Nanobody substitutions against a GNAT family acetyltransferase

The starting design is a nanobody that sits with all three CDR loops against a GNAT family acetyltransferase from Cytophagales. Nothing here is measured in a laboratory: every structure is modelled, and every outcome is a computed judgement of the interface.

Target sequence: MKQLVYTTLHGPQEIKQLLALQQRNLPVNISTSEAHEQGFVTVEHDFELMQAMNSTEAHIIAKDGDTVVGYCLVMLESFQDRIPVLQPMFDLFGNLSYRQKPLSDYCFFVMGQVCIDKAYRGQGVFDGMYAQLGQVYGSKYDFVVTEVATRNQRSIKAHARVGFQLLHQYTDPRGEAWDIILWDF

Starting nanobody: QVQLVESGGGLVQAGDSLRLSCAASGRTFEYSSMGWFRQALGKEREFVAVINWDGGRTYYTDSVKGRFTISRDNAKNTVYLQMNSLKPEDTAVYYCARVYAINPDGSNQERYAAYWGQGTQVTVSS

The two are predicted to dock like this:
């Protein structure tokens, strides 16, 4: 059984490894079957943006020795203008409530992207990274929010296992249906 | 003040080549992804080419693949677009921008862009 380390992203070398992992998992670099069953990342961040986001609140990574094999991107709303693919979700936040209070009454962040190296899938890395995310941020934030395509049932089930609950469903301007999900720490 | 300034446009005939330059000042862009976009009269601005922050990956809109080449020289803080085998449909104002993230299929790529230059006109006559 591999013993992975779950921690926060520290420095430039880990950023480079994260970006290399992201690049390997872009749609052009995975099979159609793999994308359908396992999900895929949609965009390739530049180094400067990744560093800026990490400096604000550190991302969560899984490591095998010195090698980054998975990540969860921590994203504050202040970055929404730089990742337009998430803008439909951010636009909805102003109209959403949780426990009968506006979302704006809470302190929360977005999990912007989760990615696991192909060789490490099915080994509990997803659950390990979210456990670390909860350990690092659970006393500072009320909850974390993310979105998952409604058609991606594997990801919906994986997030439900972590503790995410459905907050809202919507259809984006391109016709894709999304579940906005929330994990209350 | 951060500025991107495009140059190298002009009037050319179909089949000709042009090289566009995007000179940056006010900060370095060596850790930023960069892109070229164009806007033809009466059309929305569209993605042409992007190059990632380390220069190792490039992406092109389909209509320019094999004809256009994006490159960068971080020592000069400059990005280039080599345009070969120009066609009348390449006529547009060409813009350079920083690209926070690359969408590999090119859709909505302009929405990830910032620090837009003022543009340089390329006109290709038949």
């Amino acid at each position: 059984m591999k013993q992975l380390v779950y921690t926060t992203l520290h420095g430039p070398q880990e950023i480079k490894q994260l970006l290399a992992l992201q690049q390997r998992n872009l749609p052009v670099n995975i099979s159609t079957s793999e994308a359908h069953e396992q999900g895929f990342v949609t965009v390739e961040h530049d180094f400067e943006l990744m560093q800026a986001m990490n400096s604000t609140e550190a991302h969560i990574i899984a490591k095998d020795g010195d090698t980054v094999v998975g990540y969860c991107l921590v994203m504050l709303e202040s970055f929404q203008d730089r990742i337009p693919v998430l803008q439909p979700m951010f636009d909805l936040f102003g109209n959403l409530s949780y426990r009968q209070k506006p979302l704006s009454d809470y302190c929360f962040f977005v999990m912007g992207q989760v990615c696991i190296d192909k060789a490490y899938r099915g080994q509990g890395v997803f659950d390990g990274m979210y456990a670390q995310l909860g350990q690092v941020y659970g006393s500072k934030y009320d909850f974390v929010v993310t979105e998952v395509a409604t058609r991606n049932q594997r990801s919906i089930k994986a997030h439900a296992r972590v503790g995410f609950q459905l907050l809202h469903q919507y259809t984006d301007p391109r016709g894709e249906a999304w579940d906005i999900i929330l994990w209350d720490f | 003040q951060v500025q991107l300034v495009e140059s190298g446009g002009g009037l050319v005939q179909a089949g000709d080549s042009l090289r566009l330059s995007c000179a940056a000042s006010g900060r370095t862009f060596e850790y930023s992804s960069m892109g070229w976009f164009r806007q033809a009269l009466g059309k929305e601005r569209e993605f042409v080419a992007v190059i990632n922050w380390d220069g190792g990956r490039t992406y092109y809109t389909d209509s320019v693949k094999g004809r256009f080449t994006i490159s960068r020289d971080n020592a000069k803080n400059t990005v280039y677009l080599q345009m070969n085998s120009l066609k009348p449909e390449d006529t547009a104002v060409y813009y350079c921008a920083r690209v926070y993230a690359i969408n590999p299929d090119g859709s909505n790529q302009e929405r990830y862009a910032a620090y837009w230059g003022q543009g340089t006109q390329v006109t290709v006559s038949s």

Residues are numbered sequentially along each chain, not by an antibody scheme. The binder gathers around an acidic stretch of the target, formed by Glu44, Asp46 and Glu48. In CDR1, Arg27 and Ser32 engage target Glu48, while Tyr31 lies against Phe47. In CDR2, Trp53 rests on target Lys16, Leu19, Asp46 and Phe47, and Arg57 and Tyr59 meet Glu44. In CDR3, Arg98 forms salt bridges with target Asp46 and Glu48, Tyr100 and Ile102 pair with the target's backbone, and Tyr112 covers Val43, Ile83 and Pro84.

Each round makes substitutions in the binder and is compared with the reference, the best design so far.

1. What happens when Asn52 in CDR2 is changed to Arg? Computed binding goes down sharply. Asn52 only grazes target Glu44, whereas Arg52 forms a salt bridge with it and a hydrogen bond with Gln23. However, binder Arg57 loses its own bridge to Glu44, and Ala101 leaves target Val43. The new arginine may be competing for a partner that is already taken.

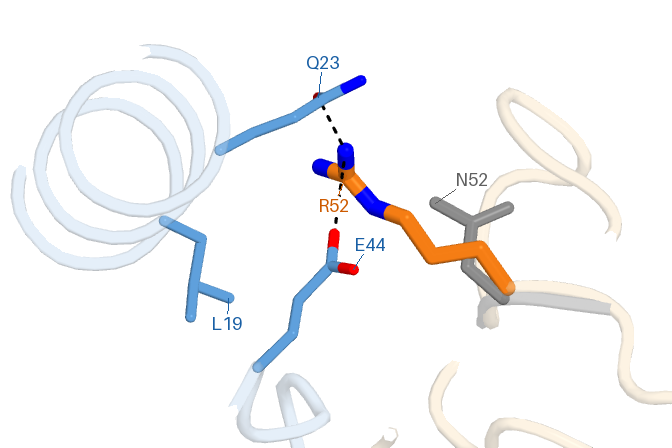
Asn52 to Arg near target Leu19, Gln23 and Glu44, with the old side chain in gray, the new one in orange and target residues in blue. Only one of the repeated predictions is pictured each time, with dashes for its possible hydrogen bonds; only those that persist from model to model count as bonds in the text.

2. How do Ser33 to Asn, Arg57 to Ser and Ile102 to Tyr, one in each CDR, fare together? The variant is a much poorer predicted binder. Asn33 keeps the backbone hydrogen bond to target Asp46 and adds packing, while Tyr102 adds packing and hydrogen bonding at Glu44. Ser57 hydrogen-bonds to target Gln23, but the salt bridge to Glu44 is gone, and binder Ala101 and Tyr112 both come away from Val43. These losses may outweigh the gains, though no single substitution can be blamed.

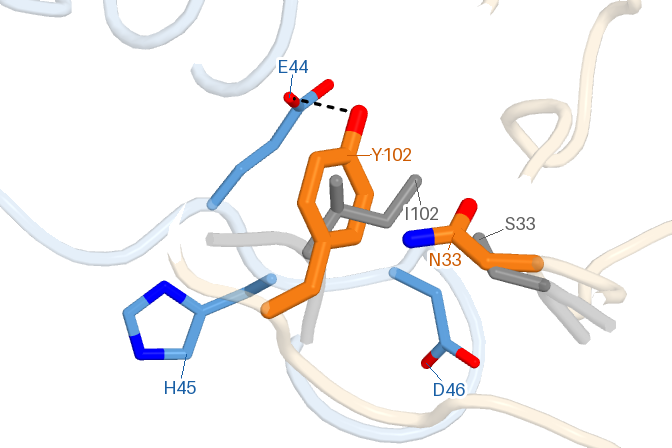
Ile102 to Tyr and Ser33 to Asn beside target Glu44, His45 and Asp46.

3. What does Ile102 to Arg do in CDR3? It is predicted to destabilize the complex greatly. Ile102 pairs backbone to backbone with target Glu44, and with Arg here the model finds no reliable placement for the nanobody. A positive charge looks suited to a glutamate, but the long side chain may disturb that close backbone pairing.

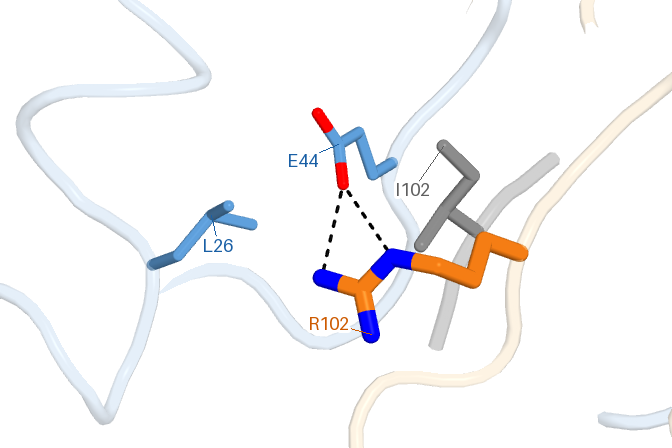
Ile102 to Arg near target Leu26 and Glu44.

4. What follows from Arg57 to Ile in CDR2? Computed binding falls steeply. Arg57 lies along target Gln23 and pairs its charge with Glu44, whereas the Ile variant has no dependable binding position. A short, branched hydrocarbon cannot make that salt bridge, which is a likely cause.

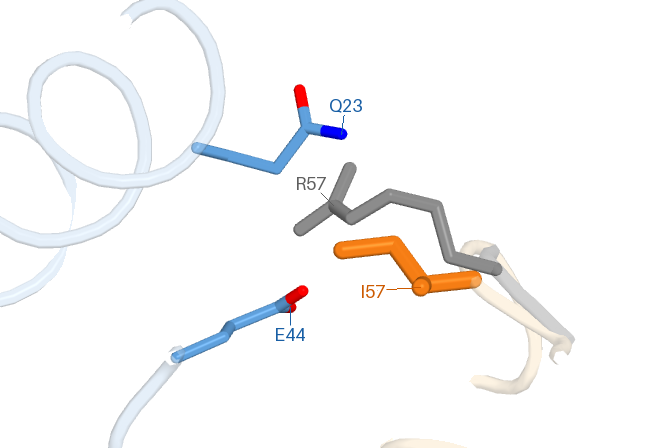
Arg57 to Ile, laid onto the reference pose, with target Gln23 and Glu44.

5. What comes of combining Ile102 to Val, Asn103 to Asp and Tyr112 to Arg in CDR3? Together they make a far poorer predicted binder, whose position on the target is uncertain. In the reference, Ile102 pairs with the backbone of target Glu44, Asn103 brushes Thr42, and Tyr112 covers Val43, Ile83 and Pro84. Putting a charge on that nonpolar patch could be costly, but the effects cannot be separated.

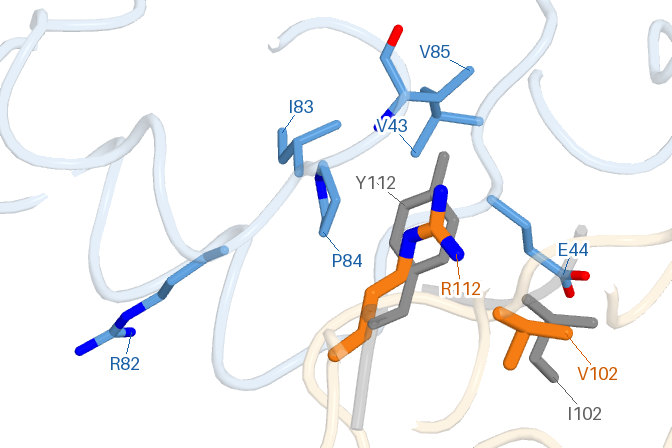
Tyr112 to Arg and Ile102 to Val, with target Val43, Glu44, Ile83 and Pro84.

6. And Tyr112 to Asn on its own? This is predicted to destabilize the complex severely, and no trustworthy arrangement emerges. The tyrosine ring offers a broad face to target Val43, Ile83 and Pro84, which small, polar Asn cannot match. The patch seems to need a large, mostly nonpolar partner, which would also fit round 5.

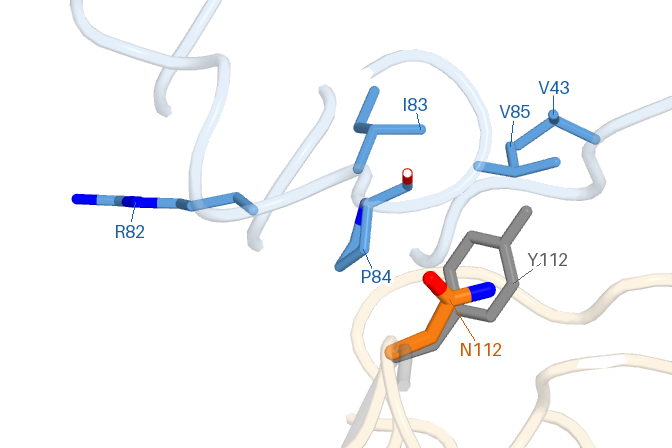
Tyr112 to Asn beside target Val43, Ile83 and Pro84.

7. How does Arg57 to Glu fare? Computed binding drops a long way, and the model cannot place the binder with confidence. The substitution removes the salt bridge to target Glu44 and brings in a like charge, so repulsion probably adds to the loss.

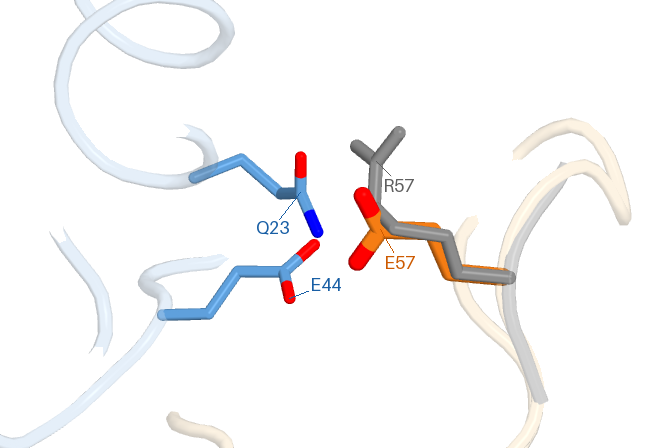
Arg57 to Glu, laid onto the reference pose, with target Gln23 and Glu44.

8. What is the effect of Asn103 to Pro in CDR3? It is predicted to stabilize the complex, and this design becomes the reference. Asn103 only skims target Thr42, and Pro103 likewise sits lightly on Thr42 and Val43. The larger changes are next door: binder Pro104 moves from target Leu26 onto Pro27 and Thr42, and binder Asp105 gains a salt bridge with target Arg174. Proline restricts the backbone, so it may hold the loop in a shape that fits better.

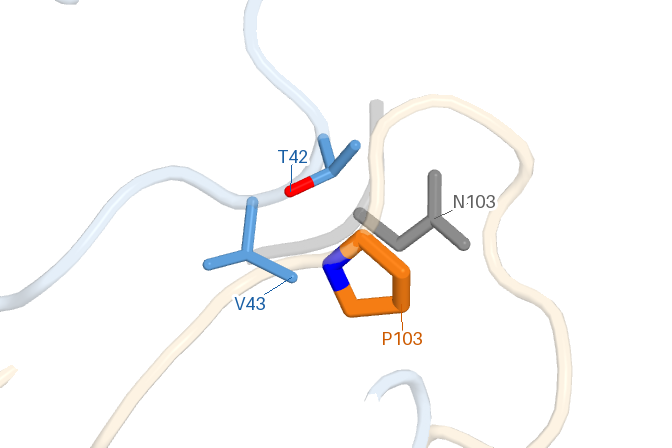
Asn103 to Pro next to target Thr42 and Val43.

9. What about Arg27 to Val in CDR1, with Val99 to Tyr and Tyr100 to Phe in CDR3? The result is a much poorer predicted binder with no settled position. In the reference, Arg27 forms a salt bridge with target Glu48, Val99 grazes Asp46, and Tyr100 pairs with the Asp46 backbone while leaning on Arg82. The lost charge, the added bulk or the missing hydroxyl could each matter.

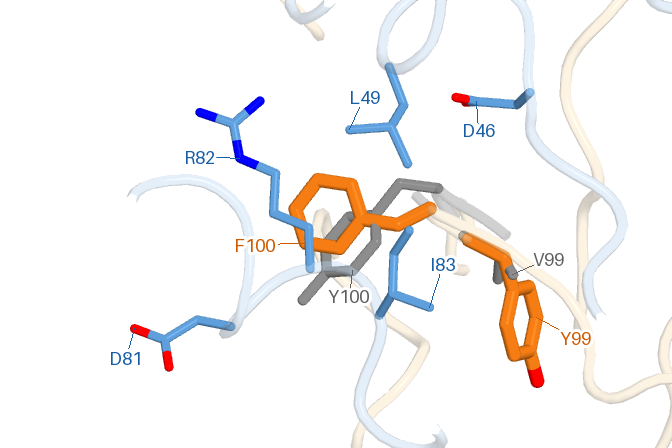
Tyr100 to Phe and Val99 to Tyr near target Asp46, Leu49 and Arg82.

10. What does Arg57 to Ser do by itself? Computed binding goes down heavily, leaving no convincing model of the complex. Arg57 still rests on target Gln23 and bridges to Glu44 in the reference. Serine is polar but short and uncharged, so polarity alone appears insufficient.

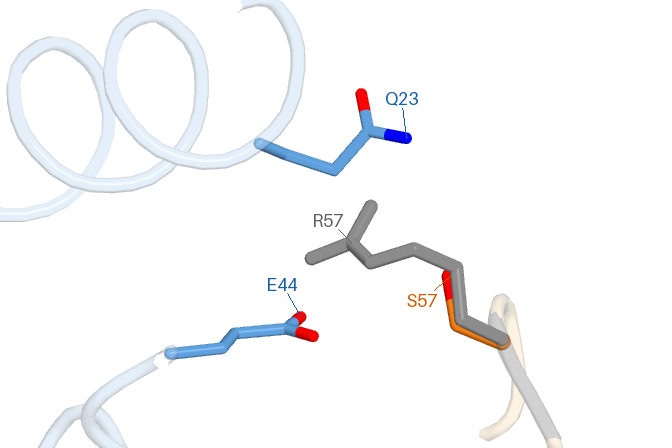
Arg57 to Ser, laid onto the reference pose, with target Gln23 and Glu44.

11. How does the complex respond to Arg111 to Lys in CDR3? Computed binding is essentially unchanged, and the reference keeps Arg111. Both side chains rest against target Pro84, a contact that probably needs only the hydrocarbon stem they share.

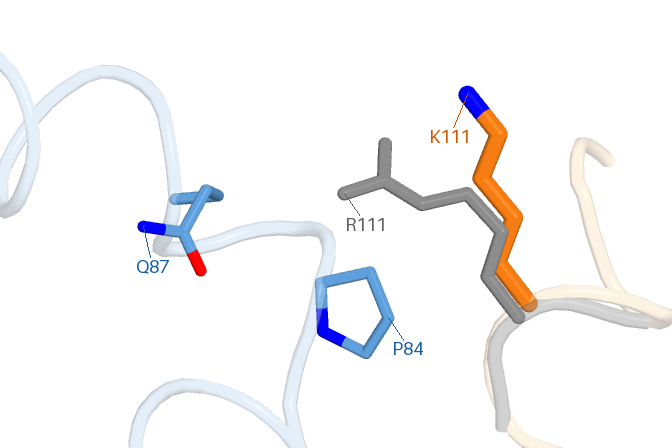
Arg111 to Lys near target Pro84 and Gln87.

12. What if Tyr31 to Glu in CDR1 joins Gln109 to Met and Arg111 to Lys in CDR3? This is a better predicted binder, and all three substitutions pass into the reference. Tyr31 lies on target Phe47 and pairs with the Glu48 backbone, while Glu31 packs against both residues and pairs with both backbones. Lys111 stays on target Pro84, and neither Gln nor Met at 109 has a lasting target contact. This round cannot show which substitution helps.

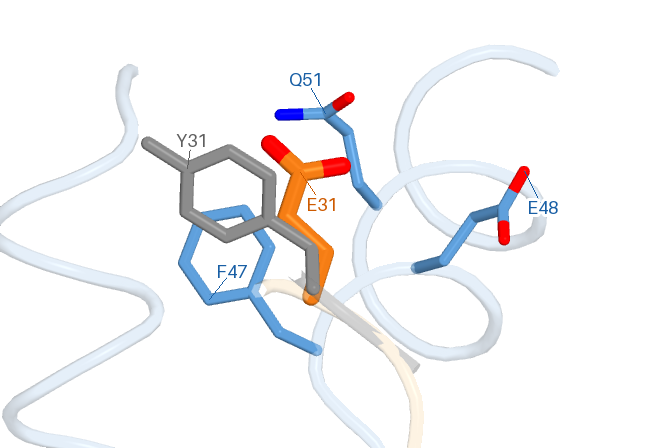
Tyr31 to Glu beside target Phe47, Glu48 and Gln51.

13. What does Gly56 to Ser bring to CDR2? Computed binding stays about level, so Gly56 remains. Glycine makes no consistent contact, and serine just reaches target Gln23, apparently too lightly to matter.

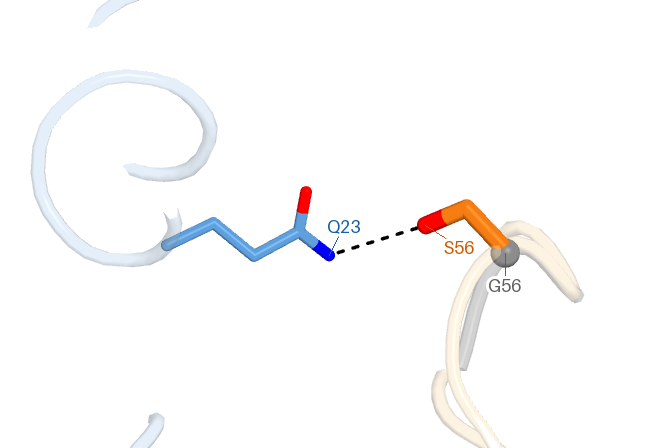
Gly56 to Ser next to target Gln23.

14. How does Arg57 to Ser fare in the present reference? It is predicted to destabilize the complex, though by less than in round 10. Here Arg57 lies against target Leu26 and bridges to Glu44. Ser57 instead hydrogen-bonds to Gln23 and Glu44, while binder Gly56 gains a backbone hydrogen bond to Gln23 and Trp53 settles on target Lys16. These contacts seem not to make up for the charge pair, and Arg57 stays.

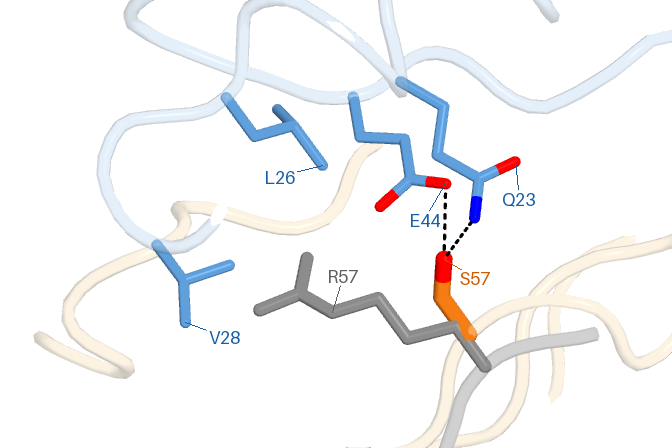
Arg57 to Ser among target Gln23, Leu26, Val28 and Glu44.

15. What happens with Glu31 to Tyr, a return to the starting residue? Computed binding goes up, and this becomes the reference. Tyr31 keeps the backbone pairing with target Phe47 and Glu48 and still lies on Phe47, though it no longer packs against Glu48. Binder Trp53 also gains contact with target Lys16. A neutral ring plausibly suits Phe47 and avoids a like charge beside Glu48. Since Lys111 alone makes little difference, the gain in round 12 may come from Met109, alone or with Lys111, although the contacts do not explain it.

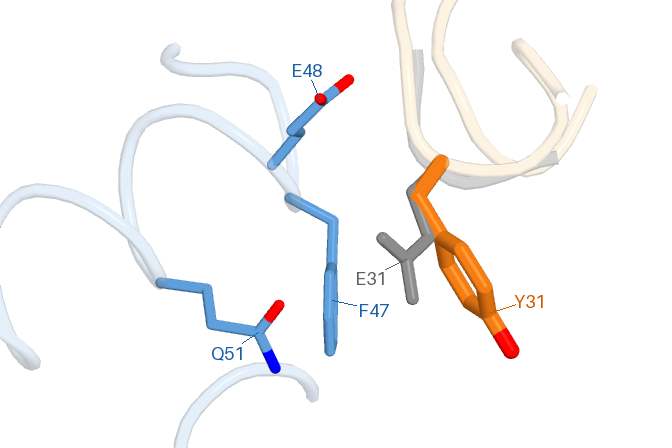
Glu31 to Tyr beside target Phe47, Glu48 and Gln51.

16. What results from Ser32 to Asn in CDR1? The variant is about an equal predicted binder, and Ser32 is kept. Serine hydrogen-bonds to target Glu48, and Asn reaches Asp46 as well. The added bond may only repay the cost of stripping water from those polar groups.

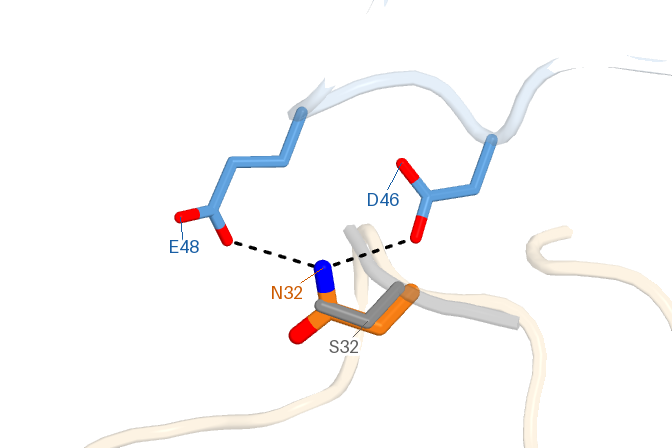
Ser32 to Asn near target Asp46 and Glu48.

The best design overall comes from round 15 and carries Asn103 to Pro, Gln109 to Met and Arg111 to Lys. It is a far better predicted binder than the start, with a confidently modelled interface.

Final nanobody: QVQLVESGGGLVQAGDSLRLSCAASGRTFEYSSMGWFRQALGKEREFVAVINWDGGRTYYTDSVKGRFTISRDNAKNTVYLQMNSLKPEDTAVYYCARVYAIPPDGSNMEKYAAYWGQGTQVTVSS

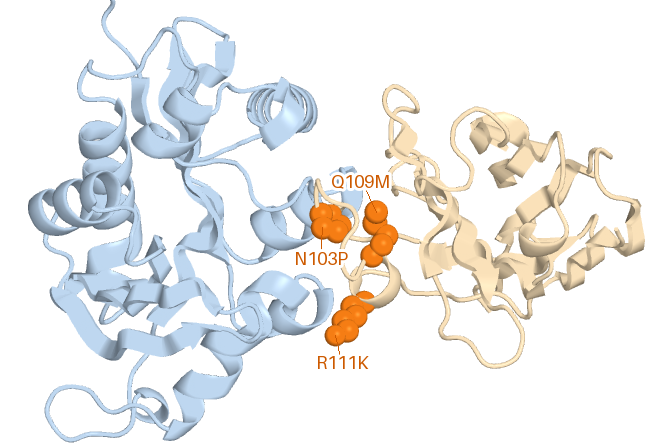
The whole final complex, with the target in pale blue, the binder in pale orange and side chains that differ from the start as orange spheres.

The predictions favor a binder that meets the target's acidic stretch with well-placed positive charges: Arg57 for Glu44, Arg98 for Asp46 and Glu48, and Arg27 for Glu48. Of these, only Arg57 is tested alone, and it outperforms Ile, Glu and Ser. Binder positions 31, 100 and 102 pair with the backbone of the same stretch, supported by hydrogen bonds from Ser32, Ser33 and Tyr59.

Around this core, the predictions favor rings on the nonpolar surfaces: Tyr31 on target Phe47, Tyr112 on Val43, Ile83 and Pro84, and the untested Trp53 by Leu19 and Phe47. They also favor Pro103, with Pro104 resting on target Pro27 and Thr42. Binder positions 32, 56 and 111 tolerate the modest changes tried. The predictions argue against extra arginines at 52 or 102, losing the positive charge at 57, an acid at 31, and a small polar side chain at 112.